User: The target is the chaperone modulatory protein CbpM from Gammaproteobacteria.

Target sequence: MDIHITLQEVCSSTGLSRETVIDIVDHGIVEPQGDRPELWRFDDQCLCIVQRARRLREDLELNWQGIALVIELLEHRDRLKTENEALLRRLQRFDSHQS

Starting nanobody, numbered sequentially along its chain: QVQLVESGGGPVEAGGSLRLSCAASGRTFSLLNMAWFRQAPGKEREFLSVLSWITGRTSIADSVKGRFTMSRDPAKITVYLQMNGLKPEDTAVYYCAASTQPRLVAGRRPRYYADWGQGTQVTVSS

Here is the predicted structure of the unmutated complex.
């Protein structure tokens, strides 16, 4: 269920070179467990983010710093969306109990 | 390059409170994260808190969660560290750091910060 895959397995899964995955980690796009590349362990979220970083690189020709910014903003947008949906549900329950 | 000036340190009795300030100036347009670290004598720098300028989100180290709070004033390009319930083990030099690295999750490591303040001493007496 939980995935804890190695750098080699990330490379195999994504088609990215070892150097490219190291660049992604060095730019803070993901933070795997482990002190150095041979000890890194990537979970499901890390793998998803690496795949998104690859697509952004390929499709928009962004540098890694730009990709890191896009990913940060997308995660923030998703948190705001979740919060907004929760607030709307609370407001709708209040309105349905309107006195 | 960003210049960082910390202030608000000093002596305080155990159980007391202090608010540290760090004003950023210079090339602040691309500033994305600001953080607080501290360093006690003979120890490595310890991460305390990071704030994202683009989102306003913060992350606080577990060791000080509930006692320390980070906030900002965007008009002054200044961040604050509110420290409550201070203990003698909080005695350290407190440093402000700034980065163009946008990822909040990366902000715990000192190597991600290019610009550092000179530090402000906090001394908590028993």

All structures and outcomes here are a model's predictions, and real binding may differ.

In trial 1, what does V105->H do in the binder's CDR3?

Reply: Predicted affinity is about unchanged, so the starting design remains the running best. Valine and histidine both only graze target G28 and E31, which suggests little is at stake in this swap.

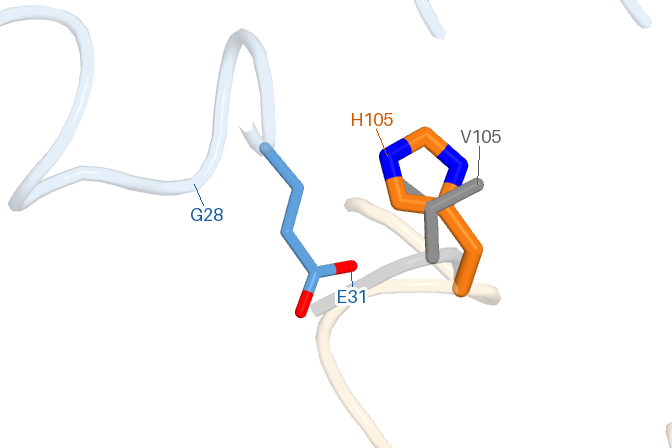
V105->H beside target G28 and E31, with the old side chain gray, the new one orange and target residues blue. In every panel, a dashed line is a polar contact in that particular model; the description keeps to bonds found in a majority of the models.

User: Trial 2 is L104->S, also in CDR3. How does it fare?

Reply: It is predicted to diminish binding and is dropped. Leucine hydrogen-bonds to target E72 through its backbone, and serine also hydrogen-bonds to E72, so the contacts don't explain the loss. Leucine's hydrophobic bulk may help shape the loop.

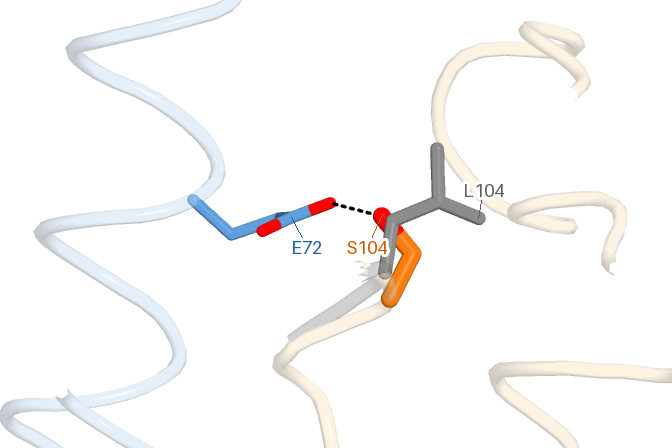
L104->S next to target E72.

User: What about trial 3, with I54->N in CDR2 and T100->H and P102->Y in CDR3?

Reply: This is a far poorer predicted binder, and it is discarded. Originally, I54 rests against target L73, the T100 backbone hydrogen-bonds to target Q65, and P102 lies on target A68 and L69. The variant has no reliable placement. Tyrosine might crowd the target helix, but no swap can be blamed individually.

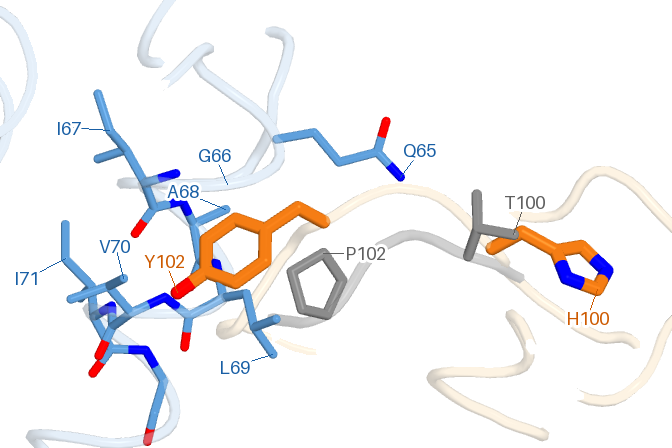
P102->Y and T100->H, laid onto the earlier pose, with target residues Q65 through E72.

User: Trial 4 pairs R57->F in CDR2 with R103->Q in CDR3. What happens?

Reply: Predicted affinity decreases sharply, so neither is kept. R57 touches target R79 despite their like charges. R103 forms salt bridges with target E72 and E75, hydrogen-bonds to the backbone of target G28 and I29, and presses against those two and A68. After the swaps, the model cannot settle on a binding position. Losing R103's charge is a plausible cause, though not isolated here.

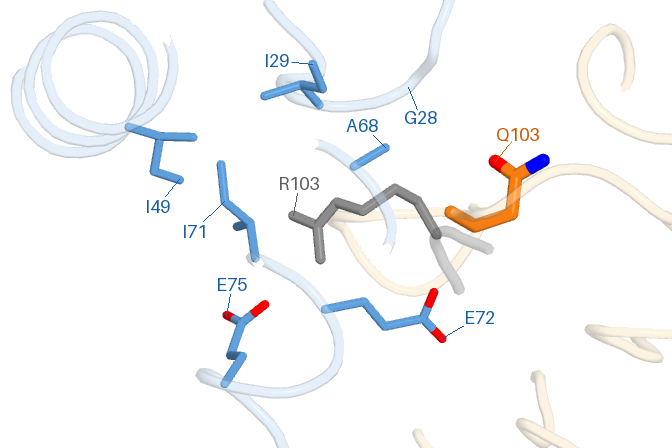
R103->Q among target G28, I29, A68, E72 and E75.

User: And trial 5, with R57->Y, P102->A and Y112->D?

Reply: By the model, this variant is much less likely to bind, and the running best stands. Beforehand, R57 meets target R79, P102 covers target A68 and L69, and Y112 in CDR3 brushes target V25, D26 and G28. No dependable complex emerges afterward. Alanine may cover less surface and aspartate may repel D26, but the effects can't be separated.

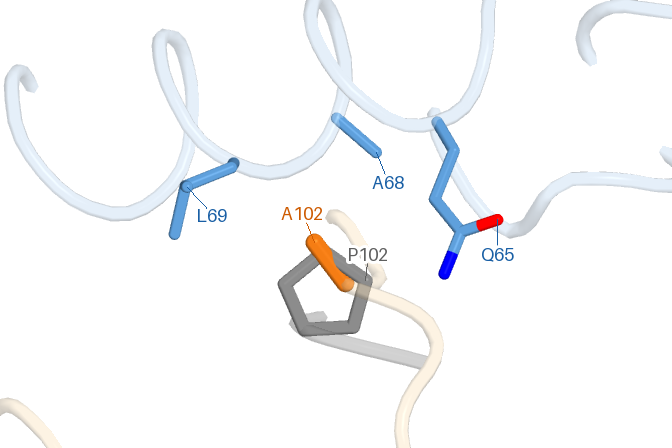
P102->A, overlaid on the earlier pose, with target Q65, A68 and L69.

User: What does L104->K do in trial 6?

Reply: It is predicted to be very harmful and is rejected. Leucine's backbone bond to target E72 gives way to an uncertain pose. Lysine might seem suited to this acidic region, but together with the serine result, this suggests that the loop needs a hydrophobic residue here.

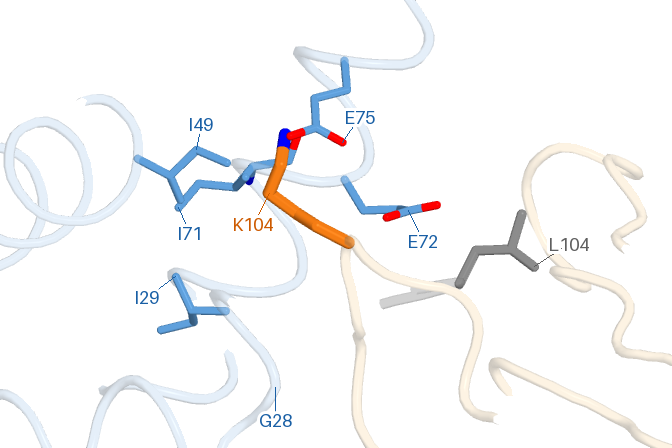
L104->K, placed on the earlier pose, near target I29, I49, I71, E72 and E75.

User: Trial 7 is R103->I. What is the result?

Reply: Predicted affinity decreases steeply, so arginine stays. Isoleucine's side chain can form neither the salt bridges to target E72 and E75 nor the hydrogen bonds to target G28 and I29, and the binder is no longer placed with confidence. This single swap points to R103 as an anchor.

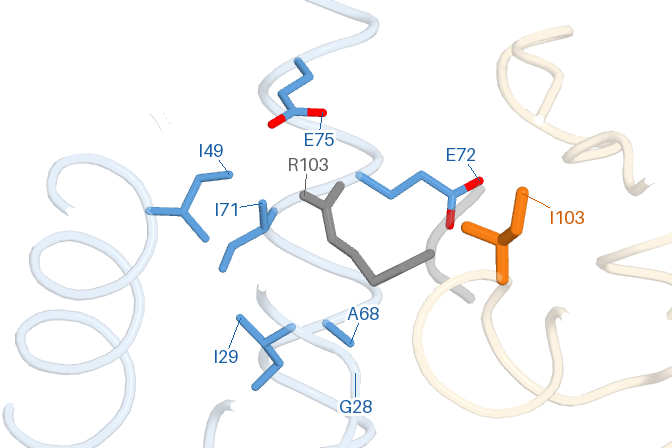
R103->I with target G28, I29, A68, E72 and E75.

User: How about T55->S in CDR2, trial 8?

Reply: This swap is predicted to boost binding, and the variant becomes the running best. Both residues sit against target H76, so the contacts leave the gain unexplained. Serine keeps the hydroxyl and sheds a methyl group, perhaps fitting the helix surface more easily.

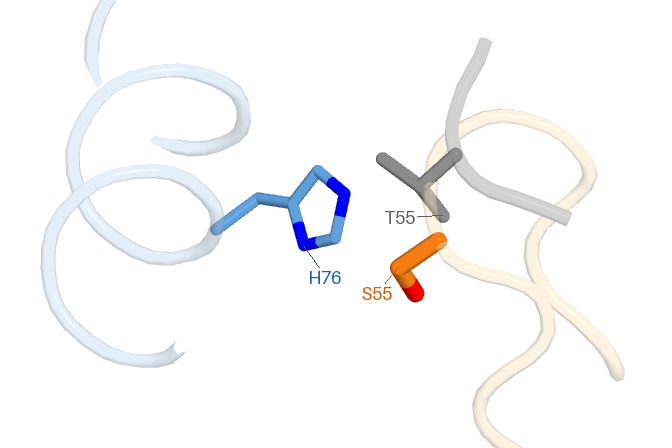
T55->S beside target H76.

User: Trial 9 combines P110->E and Y112->F in CDR3. What follows?

Reply: Predicted affinity increases, and both swaps join S55 in the running best. Position 110 has no lasting target contact either way. Y112 touches target D26 and hydrogen-bonds to its backbone, whereas F112 lies against target H27 and G28.

Elsewhere, binder R111 gains a hydrogen bond to the D26 backbone, R103 reaches target I71, and R109 settles against target E31. The loop may be reseating, though neither swap can take sole credit.

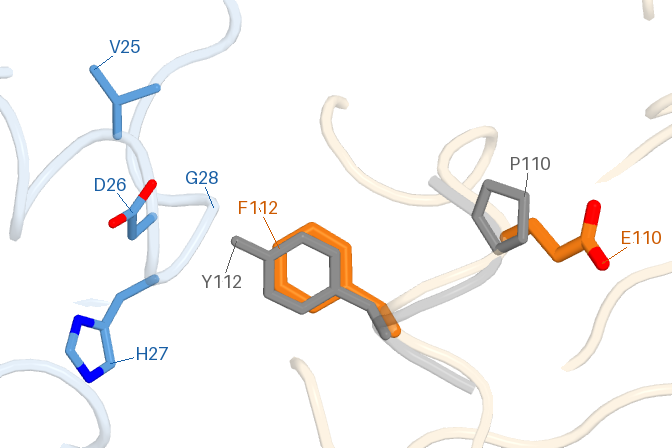
Y112->F and P110->E with target V25, D26, H27 and G28.

User: What comes of R109->N in trial 10?

Reply: It is predicted to be harmless but no help, so it isn't carried forward. Arginine lies against target E31 and forms a salt bridge, while asparagine hardly reaches it. Binder R111 gains a hydrogen bond to the backbone of target V25, which may compensate. The salt bridge appears dispensable.

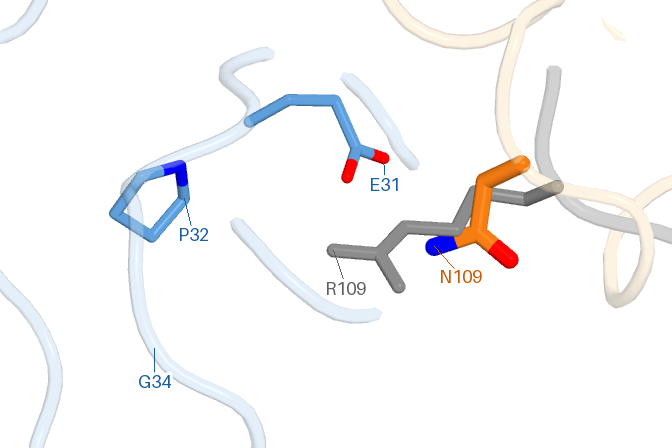
R109->N near target E31, P32 and G34.

User: Trial 11 is L31->I, in CDR1. What does the model say?

Reply: Predicted binding stays about level, and the running best is unchanged. Neither of these similar hydrophobic residues makes consistent contact with the target.

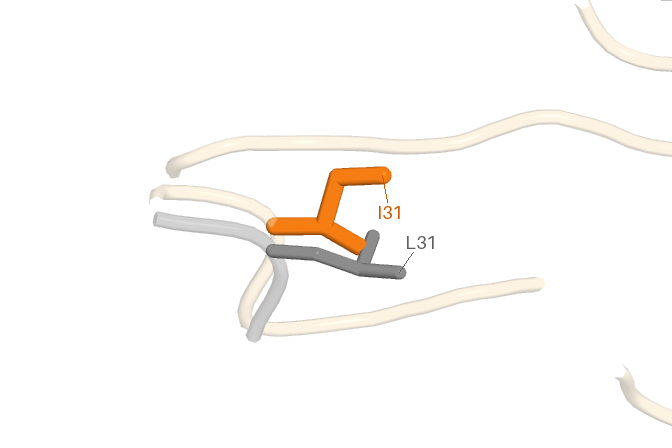
L31->I, with no target residue close enough to draw.

User: And R109->Y in trial 12?

Reply: The result is a poorer predicted binder, which is set aside. Tyrosine still touches target E31 but loses the salt bridge. Since asparagine loses it without penalty, the likelier problem is a bulky ring fitting poorly beside this target loop.

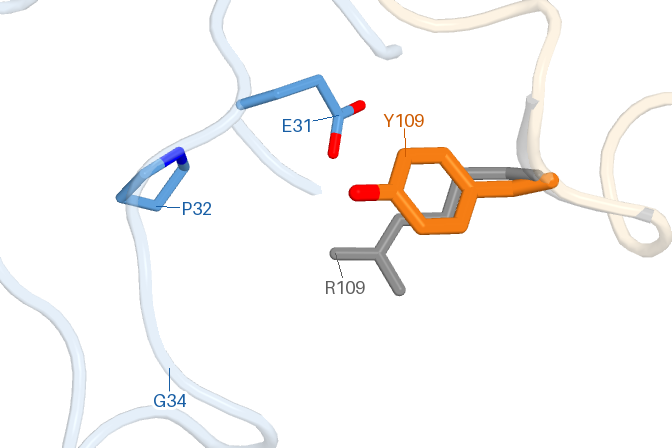
R109->Y alongside target E31, P32 and G34.

User: How does trial 13, R111->Y, turn out?

Reply: It is predicted to diminish binding greatly, so R111 is retained. Arginine hydrogen-bonds to the backbone of target D26, while tyrosine finds no stable contact. Binder I54 also trades target E72 for L69, and the T100 backbone gains a bond to target Q65. Arginine's long reach may therefore help orient the whole binder.

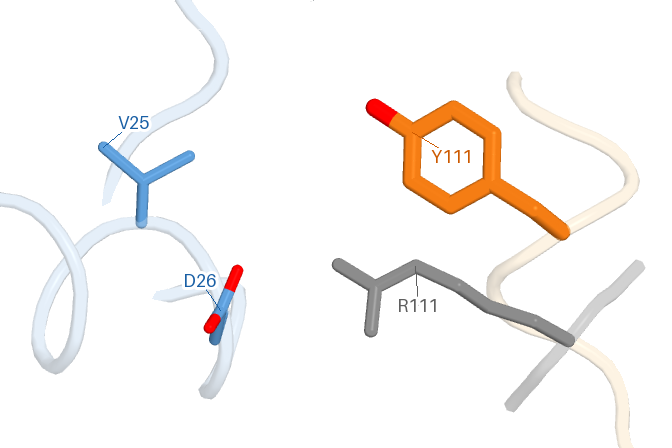
R111->Y with target V25 and D26.

User: Trial 14 makes three CDR3 swaps: Q101->S, E110->G and F112->Y. What is their effect?

Reply: Together they are predicted to be very harmful, and none is adopted. Q101 only skims target H27 and G28, while S101 hydrogen-bonds to the H27 backbone. Position 110 still has no steady contact. The ring at 112 shifts from target H27 and G28 to D26 and G28, and bonds to the backbone of target V25.

Binder T100 gains its bond to target Q65, but I54 and L104 lose their contacts with target E72, and R103 leaves target I71. The new hydrogen bonds apparently don't offset a looser hold on that helix.

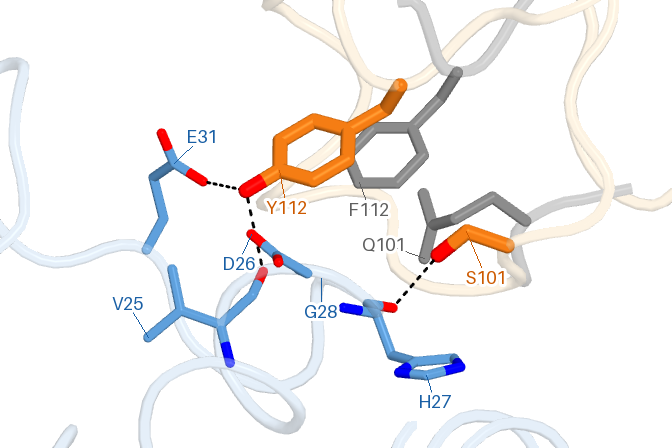
F112->Y and Q101->S with target V25, D26, H27, G28 and E31.

User: What about I54->S with R109->K in trial 15?

Reply: The pair is far less likely to bind, by the model, and is dropped. I54 nestles against target E72, L73 and H76, whereas serine just grazes H76. Lysine keeps contact with target E31 without the salt bridge, and binder Q101 gains a bond to the backbone of target H27. Given that R109->N is tolerated, lost isoleucine packing is the likelier cause, though unproven.

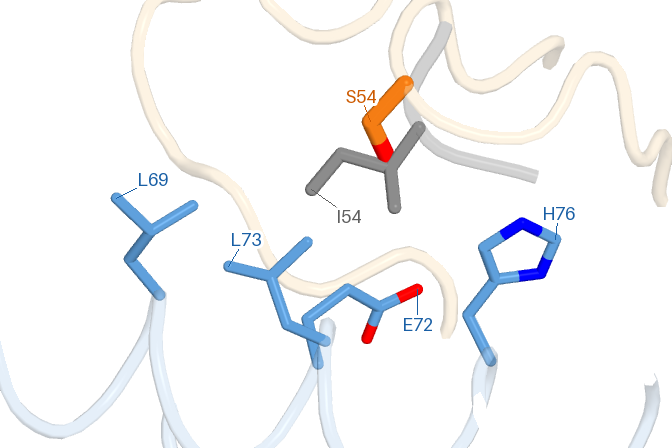
I54->S facing target L69, E72, L73 and H76.

User: Trial 16 has R111->N and F112->D. How does it do?

Reply: Predicted affinity decreases dramatically, leaving the running best in place. R111's bond to the backbone of target D26 and F112's contact with target H27 and G28 are replaced by no convincing pose. Asparagine may be too short, and aspartate may repel D26, but either swap could be responsible.

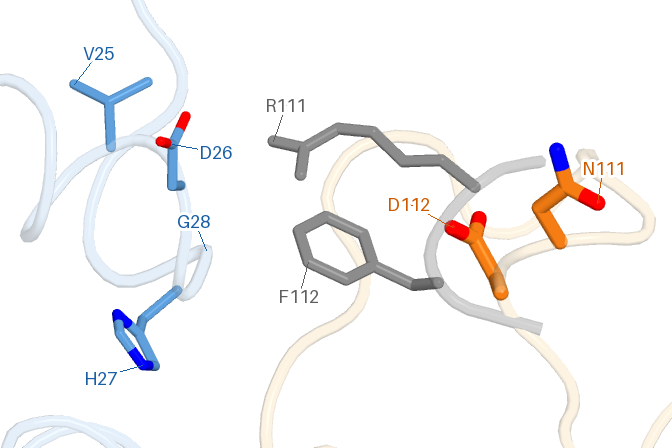
F112->D and R111->N near target V25, D26, H27 and G28.

User: In trial 17, what do L31->I and L32->Y in CDR1 do with W53->L in CDR2?

Reply: They give a better predicted binder, and all three enter the running best. L32 scarcely reaches target L69, while the larger Y32 rests against it. The T100 backbone also gains its bond to target Q65. Positions 31 and 53 have no persistent target contact before or after. L31->I is neutral alone, and covering hydrophobic L69 plausibly helps, but W53->L could contribute indirectly.

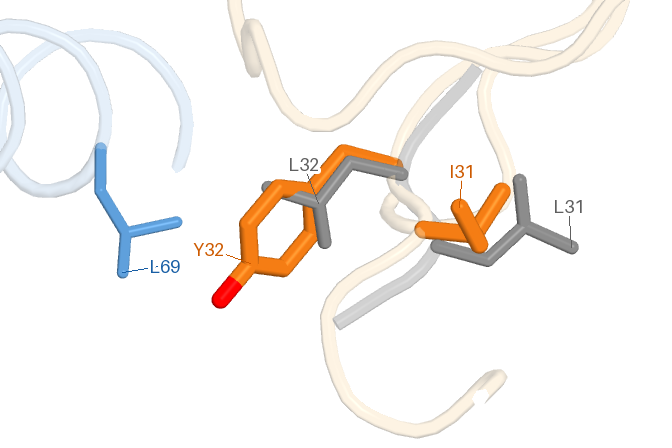
L32->Y and L31->I with target L69.

User: What does R57->D do in trial 18?

Reply: It is predicted to diminish binding and is not kept. Arginine lies against the like-charged target R79. Aspartate makes a salt bridge there, and binder R111 gains one with target E31. These contacts look favorable and don't account for the loss.

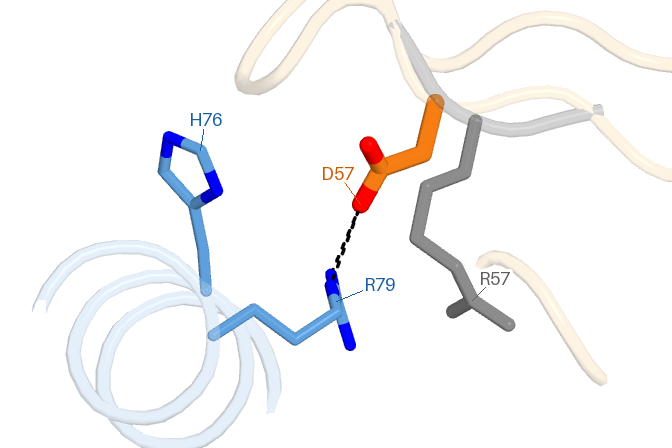
R57->D beside target H76 and R79.

User: Which design is best overall?

Reply: The design from trial 17, a far better predicted binder than the start, with a confidently modelled interface. It carries L31->I, L32->Y, W53->L, T55->S, P110->E and Y112->F.

Final sequence: QVQLVESGGGPVEAGGSLRLSCAASGRTFSIYNMAWFRQAPGKEREFLSVLSLISGRTSIADSVKGRFTMSRDPAKITVYLQMNGLKPEDTAVYYCAASTQPRLVAGRRERFYADWGQGTQVTVSS

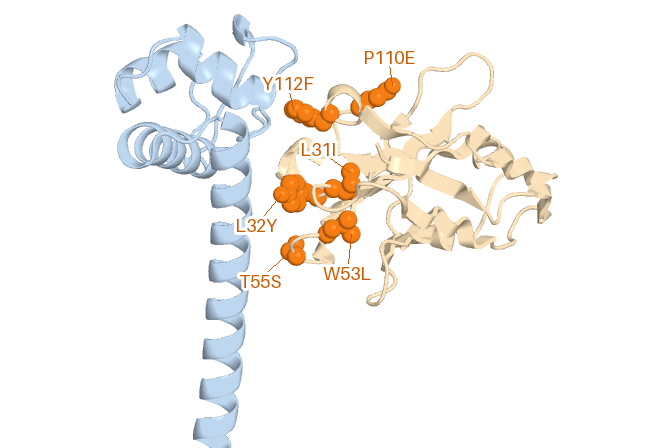
The whole final complex, with the target pale blue, the binder pale orange and side chains that differ from the start as orange spheres.

User: What does this target want from a binder?

Reply: The predictions favor a CDR3 that spans the target's helices and the loop around G28. Binder position 103 wants arginine, pairing with target E72 and E75 while bonding to the I29 backbone. Leucine is favored at 104, and arginine at 111, where it reaches the backbone of target D26.

Evidence from combined swaps also supports proline at 102 against target A68 and L69, phenylalanine at 112 over target D26 to G28, isoleucine at 54 against target E72, and tyrosine at 32 on target L69. Single swaps favor a small serine at 55 beside target H76, and arginine or asparagine at 109 near target E31.

The predictions argue against serine or lysine at 104, tyrosine at 109 or 111, and probably aspartate at 112. They also caution against choosing by charge alone: aspartate at 57 adds a salt bridge, yet predicted affinity decreases.